Researcher: The target is dihydroneopterin aldolase from a Chitinophagaceae bacterium: MVTIRLDQVRLHGLHGVYVGEPLVGGDFEVSLDVTYEDKGINFTNLSDTISYVDLYGIVQQRMNIVTPLLEKIAKDILDEIGSKYPHAIRAGISIIKLQPPVIQFHGRLGVTMLREY

The starting nanobody is: QVQLVESGGGVVQAGGSLRLSCAASGSTSGIGVMAWYRQAPGNVRRLVAAIEVEDGSPNYEDSVRGRFTISRDNAENTVSLQMNSLKPEDTAIYYCNVLPRRIRGDDFRSSWGQGTQVTVSS

Here is the predicted structure of the unmutated complex.
Amino acid sequence: MVTIRLDQVRLHGLHGVYVGEPLVGGDFEVSLDVTYEDKGINFTNLSDTISYVDLYGIVQQRMNIVTPLLEKIAKDILDEIGSKYPHAIRAGISIIKLQPPVIQFHGRLGVTMLREY
Amino acid sequence: QVQLVESGGGVVQAGGSLRLSCAASGSTSGIGVMAWYRQAPGNVRRLVAAIEVEDGSPNYEDSVRGRFTISRDNAENTVSLQMNSLKPEDTAIYYCNVLPRRIRGDDFRSSWGQGTQVTVSS
């Protein structure tokens, strides 16, 4: 099996349920892994693998759409991956809000979602 | 710029119901999310419920889930909040606001309205 990974991609967004003002943005850290079966694959064609440039594009485009619930972003990205790459067997995503606007909170908040196809 | 007008507040006994309405006008074509907020005295304004314009997906704060229902009126930039099983802790000024659909390349602006007072007596 082969896993393609994006690690700790920094993106700006207007997501999350606890923002005080509707236009207050924040920084997010997104990690994504996609695992596919490599049996009978010689890796001689671009269609033999999953492009990490394409995966970044999926994440970037979805993060550009304002979404109150991070779980929905995670679900939508994993749904699109399953639709676009029918040979994917599993994927995992982590979306973390870096410096959430929660008074007296000194950590990071986010969601992790795993999908088996 | 988006202008927002809230209505439907009032005084109600605990266990009662109210329906709030919010009309959005002005430059509304870029609205992606419509939301209700509330602010109790001495507290910050907090999100109560939100609805995505494109697919109607609702989101709720945990304390109101199952009691409040957010909905968007057909083909209008109007959002409603049906509030059932009201409790004294739901007493607040309720505001609506909107978020843009897209972050990049959007010159979206909105401002808070006057809000509508909801008072729940025990």

Where do they meet?

Modeller: Every structure and effect described here is an unverified prediction from a structural model. Numbering runs sequentially along each chain. The nanobody's CDR3 loop lies against target G13, L14 and L23 and hydrogen-bonds to the backbone of target N64 and V66. CDR1 and CDR2 cover target P68, with CDR2 reaching K72, while the framework meets target V17, E21 and P22.

Researcher: Does R102A+R104E make the nanobody a weaker binder?

Modeller: Yes, it is predicted to be far weaker. Binder R102 grazes target N64, I65 and V66, and binder R104 has a backbone hydrogen bond with N64. The mutant has no reliable pose, so its contacts are unknown.

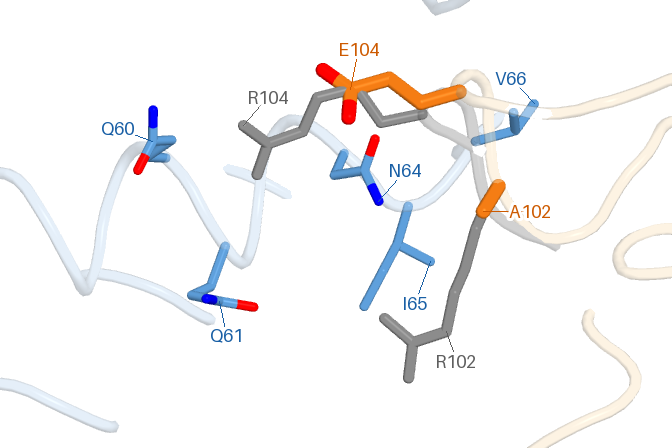
R102A+R104E near target N64, I65 and V66, with old side chains gray, new ones orange and target residues blue. These views use one predicted model apiece and draw its polar contacts as dashes; the text follows the consensus of the predictions, so the two can differ.

Researcher: Does P100S+R101G gain or lose affinity compared with the starting design?

Modeller: It loses a great deal of predicted affinity and cannot be placed with confidence. Binder P100 rests against target L14 and L23, while binder R101 pairs backbones with target V66. Removing proline and adding glycine may loosen this stretch.

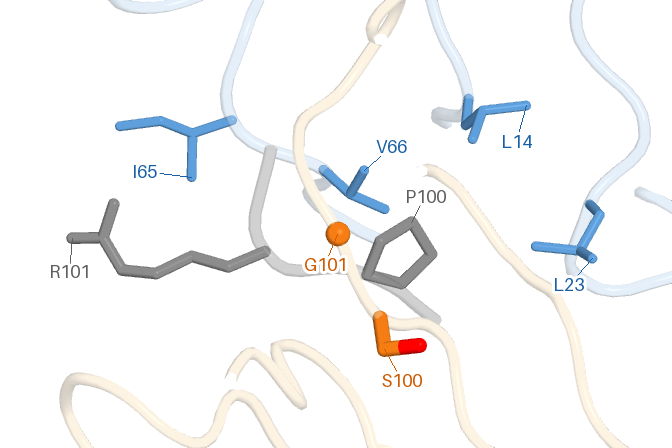
P100S+R101G, overlaid on the earlier pose, near target L14, L23, I65 and V66.

Researcher: Would dropping I103V+R104N mean missing a better binder?

Modeller: Yes, it is predicted to bind better and becomes the best design so far. The smaller valine trades target L14 and V66 for H12, keeping G13 and N64. Binder N104 retains the backbone hydrogen bond with target N64 and adds one through its side chain. Either substitution could be responsible.

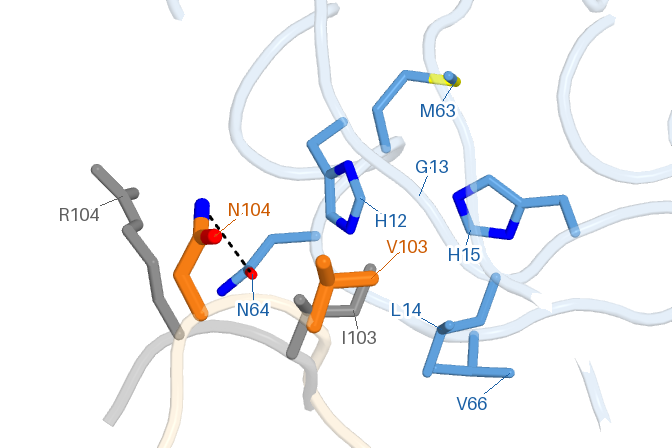
I103V+R104N near target H12, G13, L14 and N64.

Researcher: What's the verdict on adding E52F+V103D?

Modeller: Unfavourable, with much weaker modelled binding and no dependable pose. Phenylalanine cannot reproduce binder E52's salt bridge to target K72, and aspartate brings a charge where valine fits against target H12, G13 and N64.

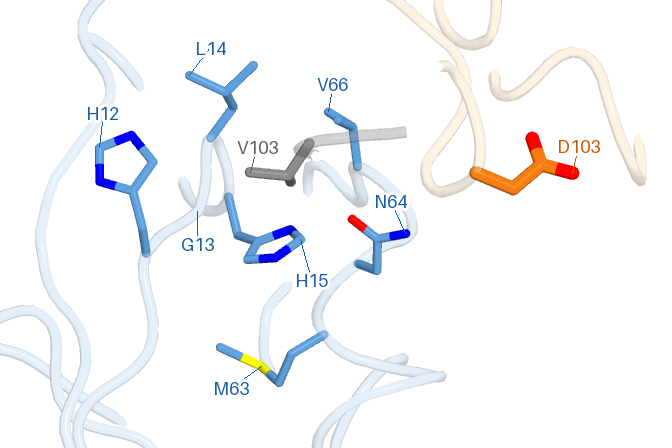
V103D, overlaid on the earlier pose, near target H12, G13 and N64.

Researcher: Claim: V33T+P100M binds about as well as the best design so far. True or false?

Modeller: False; predicted binding is far worse, and the placement uncertain. Binder V33 touches target P68, and binder P100 touches target L14. A hydroxyl at the former and a flexible chain at the latter may disturb these nonpolar contacts.

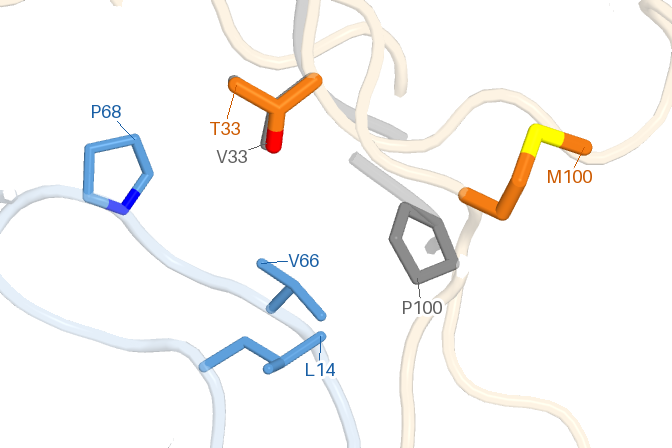
V33T+P100M, overlaid on the earlier pose, near target L14, V66 and P68.

Researcher: Should I expect V103I+D107T to boost binding?

Modeller: No, expect a decline. Binder D107 has no steady target contact, which makes the bulkier isoleucine a suspect, but the mutant offers no trustworthy pose to check.

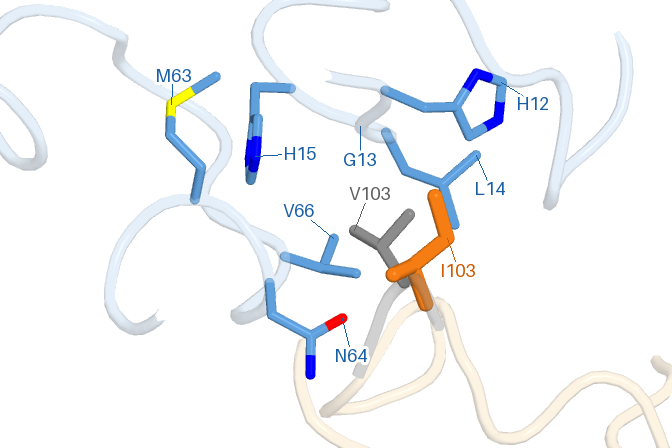
V103I near target H12, G13 and N64.

Researcher: Does D55W+V103N weaken binding?

Modeller: Yes, predicted binding falls sharply, leaving the pose unresolved. Tryptophan removes the charge behind binder D55's salt bridge to target K72, and polar asparagine may poorly replace valine against target H12 and G13.

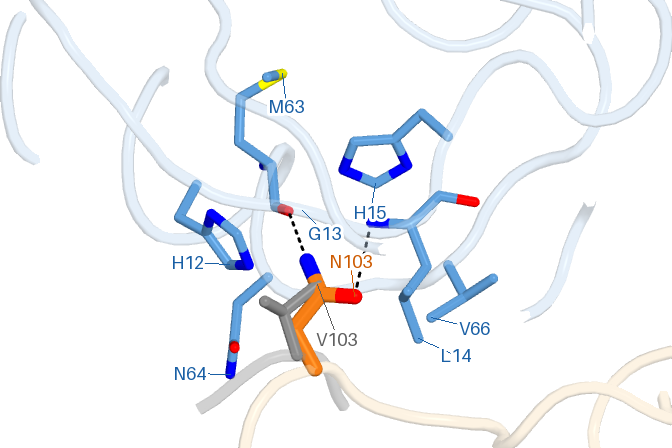
V103N near target H12, G13 and N64.

Researcher: Explain whether E52D+P100Y gains or loses affinity.

Modeller: It loses heavily in the prediction, with no clear pose. Aspartate keeps binder E52's charge but may be too short to reach target K72, while tyrosine may crowd target L14.

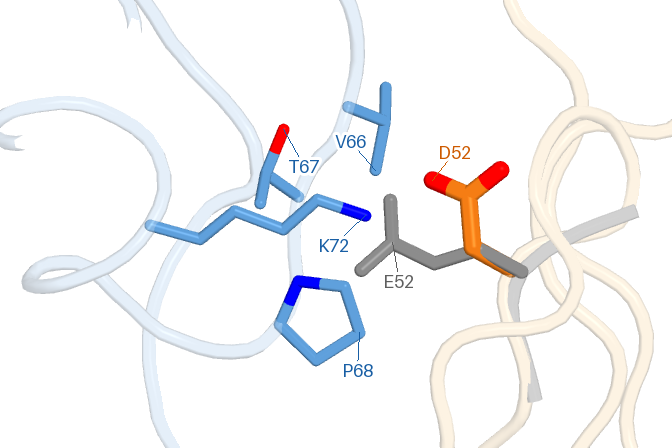
E52D, overlaid on the earlier pose, near target P68 and K72.

Researcher: I'm tempted to drop P100D+R102Q. Would I miss a better binder?

Modeller: No, drop it; computed binding declines steeply. Its contacts are uncertain, but aspartate seems a poor substitute for proline beside the target's hydrophobic L14. Binder R102 has only glancing contacts to lose.

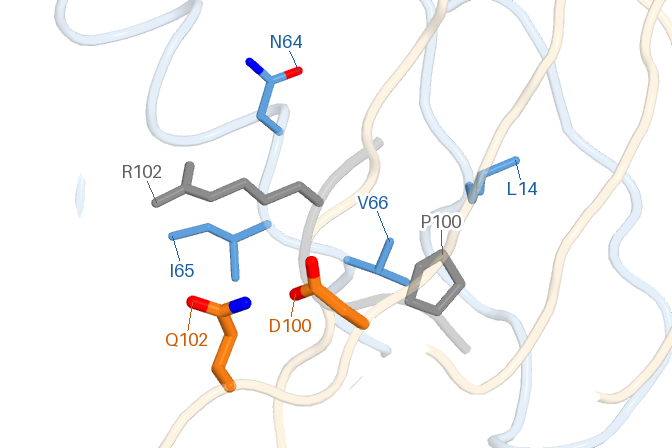
P100D+R102Q near target L14, N64, I65 and V66.

Researcher: What's the verdict on N97Q+R101Y?

Modeller: Favourable: predicted binding improves, and both substitutions carry forward. Binder Y101 keeps arginine's backbone hydrogen bond with target V66 and adds packing against target I65, a plausible partner for an aromatic ring. Binder Q97 only brushes target L23, whereas asparagine has no steady contact in the preceding design.

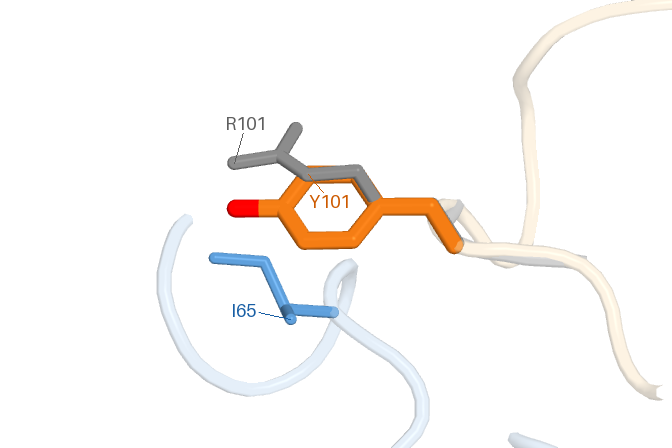
R101Y beside target I65.

Researcher: True or false: V33N+S57N binds about as well as this updated design.

Modeller: False; it is modelled as far worse, without a convincing pose. Binder V33 now lies against target V66 and P68, a nonpolar patch unlikely to suit asparagine. Binder S57's hydrogen bond to target K72 may also suffer.

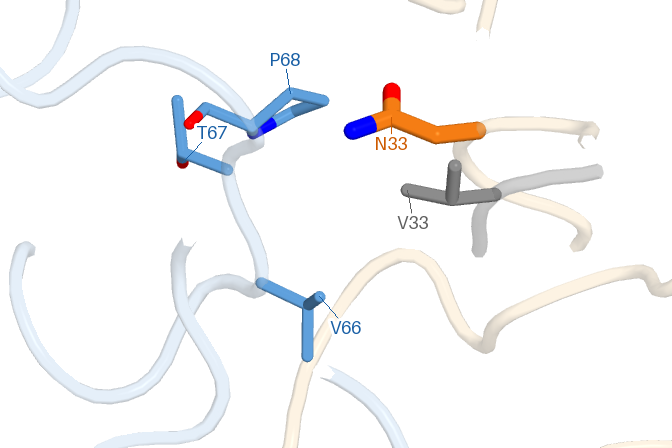
V33N near target V66, T67 and P68.

Researcher: Should I expect a boost from P100A+R102K?

Modeller: No, expect a large decline. Lysine preserves the charge at a lightly engaged position, so losing proline's rigidity and its contact with target L14 seems the likelier cause, though the mutant's placement is unreliable.

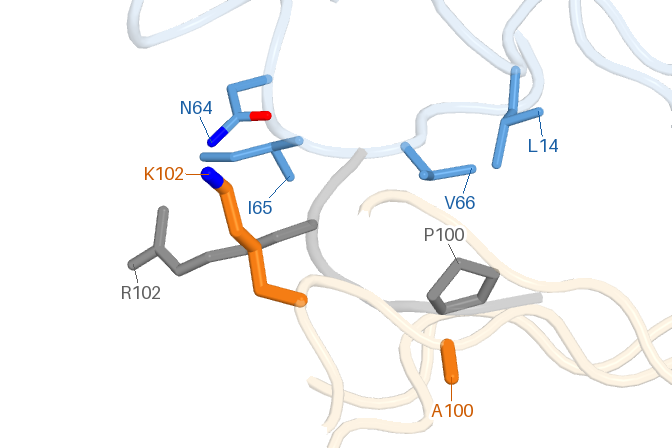
P100A+R102K, overlaid on the earlier pose, near target L14, N64, I65 and V66.

Researcher: Does D107I+S110A make a weaker binder?

Modeller: Yes, a much weaker one by prediction, with no settled pose. Binder D107 has no persistent partner on the target, and binder S110 merely skims target L23, so the contacts do not explain this.

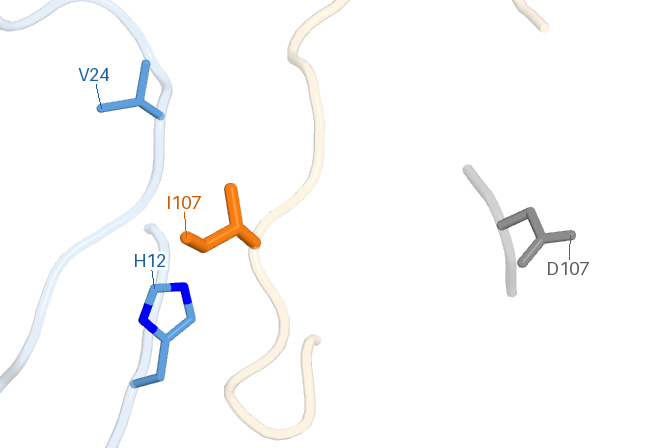
D107I, overlaid on the earlier pose, near target H12 and V24.

Researcher: Does E52G+V103L gain or lose affinity?

Modeller: It loses much of its predicted affinity, and its position is unclear. Glycine removes the side chain that meets target P68 and K72, while leucine may fit poorly in valine's place beside target H12 and G13.

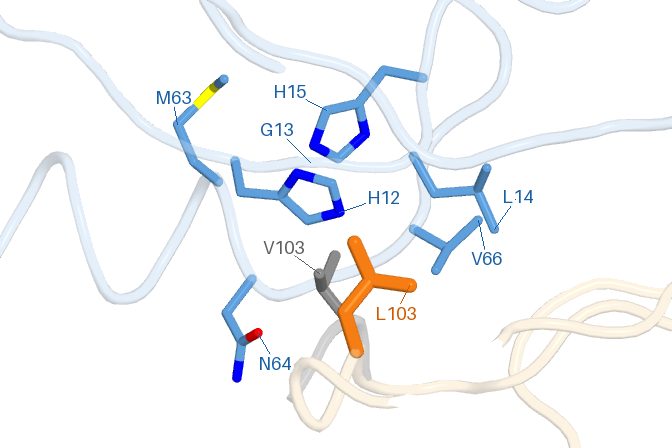
V103L near target H12, G13 and N64.

Researcher: If I drop A50V+R102Y, do I miss a better binder?

Modeller: Yes, keep it; modelled binding improves, making it the best design so far. Binder V50 touches target P68, as alanine does. Binder Y102 settles against target N64 and I65, which arginine only grazes, so its broad ring may help. In the framework, Y37 gains a hydrogen bond to the backbone of target L23, and binder V44 meets target G20.

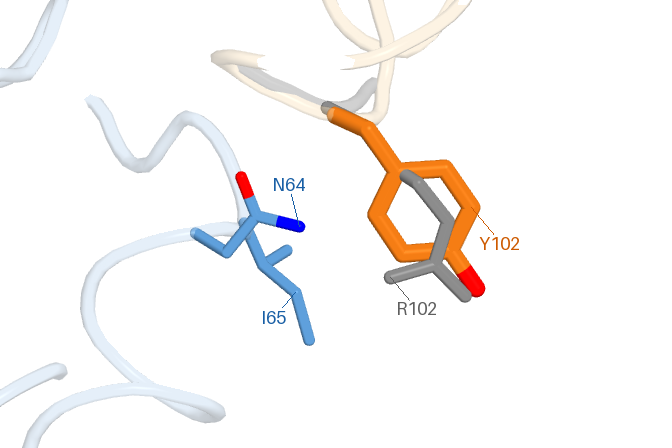
R102Y beside target N64 and I65.

Researcher: What's the verdict on E52D+V103A?

Modeller: Unfavourable, with far weaker predicted binding and no secure pose. Both side chains shorten, possibly weakening the salt bridge to target K72 and the packing against target H12 and G13.

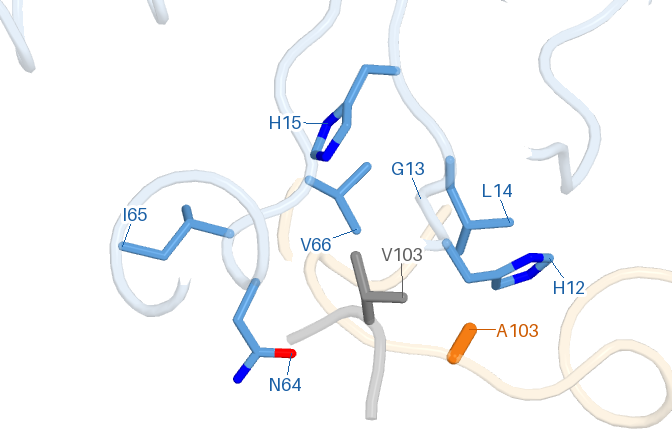
V103A, overlaid on the earlier pose, near target H12, G13 and N64.

Researcher: Claim: Y102R+V103I and the best design so far bind about equally. True or false?

Modeller: False; the mutant is predicted to bind worse. Arginine returns to skimming target N64, I65 and V66, and isoleucine keeps target G13 and N64 but loses H12. Binder Y37's hydrogen bond to target L23 disappears, as does the packing of binder V44 and R46 against target G20.

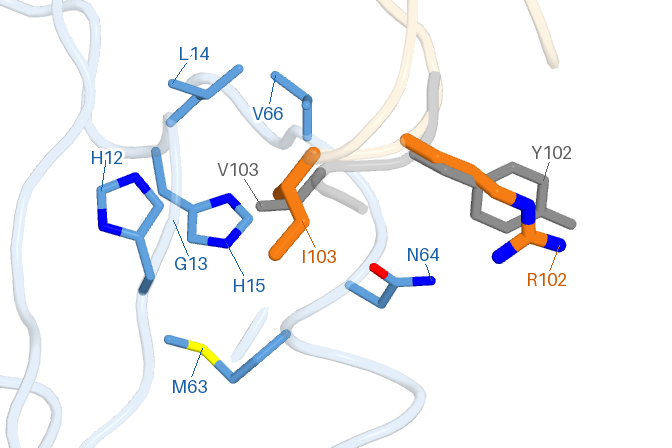
Y102R+V103I near target H12, G13, N64 and V66.

Researcher: Which design is best overall?

Modeller: The one carrying A50V+N97Q+R101Y+R102Y+I103V+R104N. It is predicted to bind far better than the start, with moderate confidence in its interface: QVQLVESGGGVVQAGGSLRLSCAASGSTSGIGVMAWYRQAPGNVRRLVAVIEVEDGSPNYEDSVRGRFTISRDNAENTVSLQMNSLKPEDTAIYYCQVLPYYVNGDDFRSSWGQGTQVTVSS

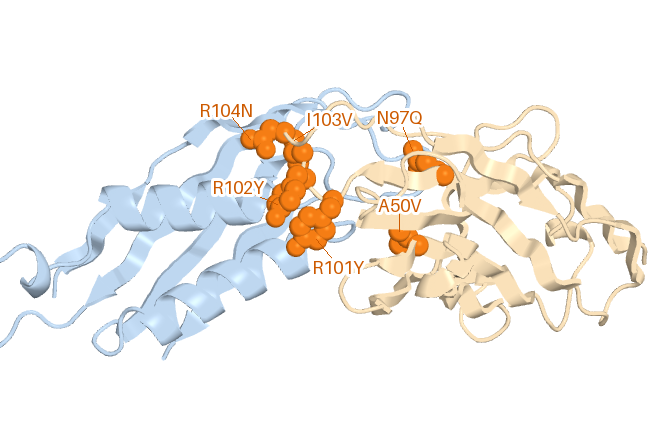
The final complex, with the target pale blue, the binder pale orange and side chains that differ from the start as orange spheres.

Researcher: What does this target want from a binder?

Modeller: The predictions favour a CDR3 that pairs its backbone with target N64 and V66. Along it, they prefer rigid P100 against target L14, aromatic Y101 and Y102 over target I65, compact V103 beside target H12 and G13, and N104's amide bonding to target N64. Around that, they favour small nonpolar side chains at binder positions 33 and 50 over target P68, and acidic binder E52 and D55 facing target K72. The framework covers target V17, G20 and P22.

Substitutions come in pairs here, so each individual preference is an inference. With that caution, the predictions argue against replacing binder P100, making V33 polar, changing the size or polarity of V103, shortening E52 or removing either acid's charge. Even CDR3 positions with little target contact are not necessarily free to change.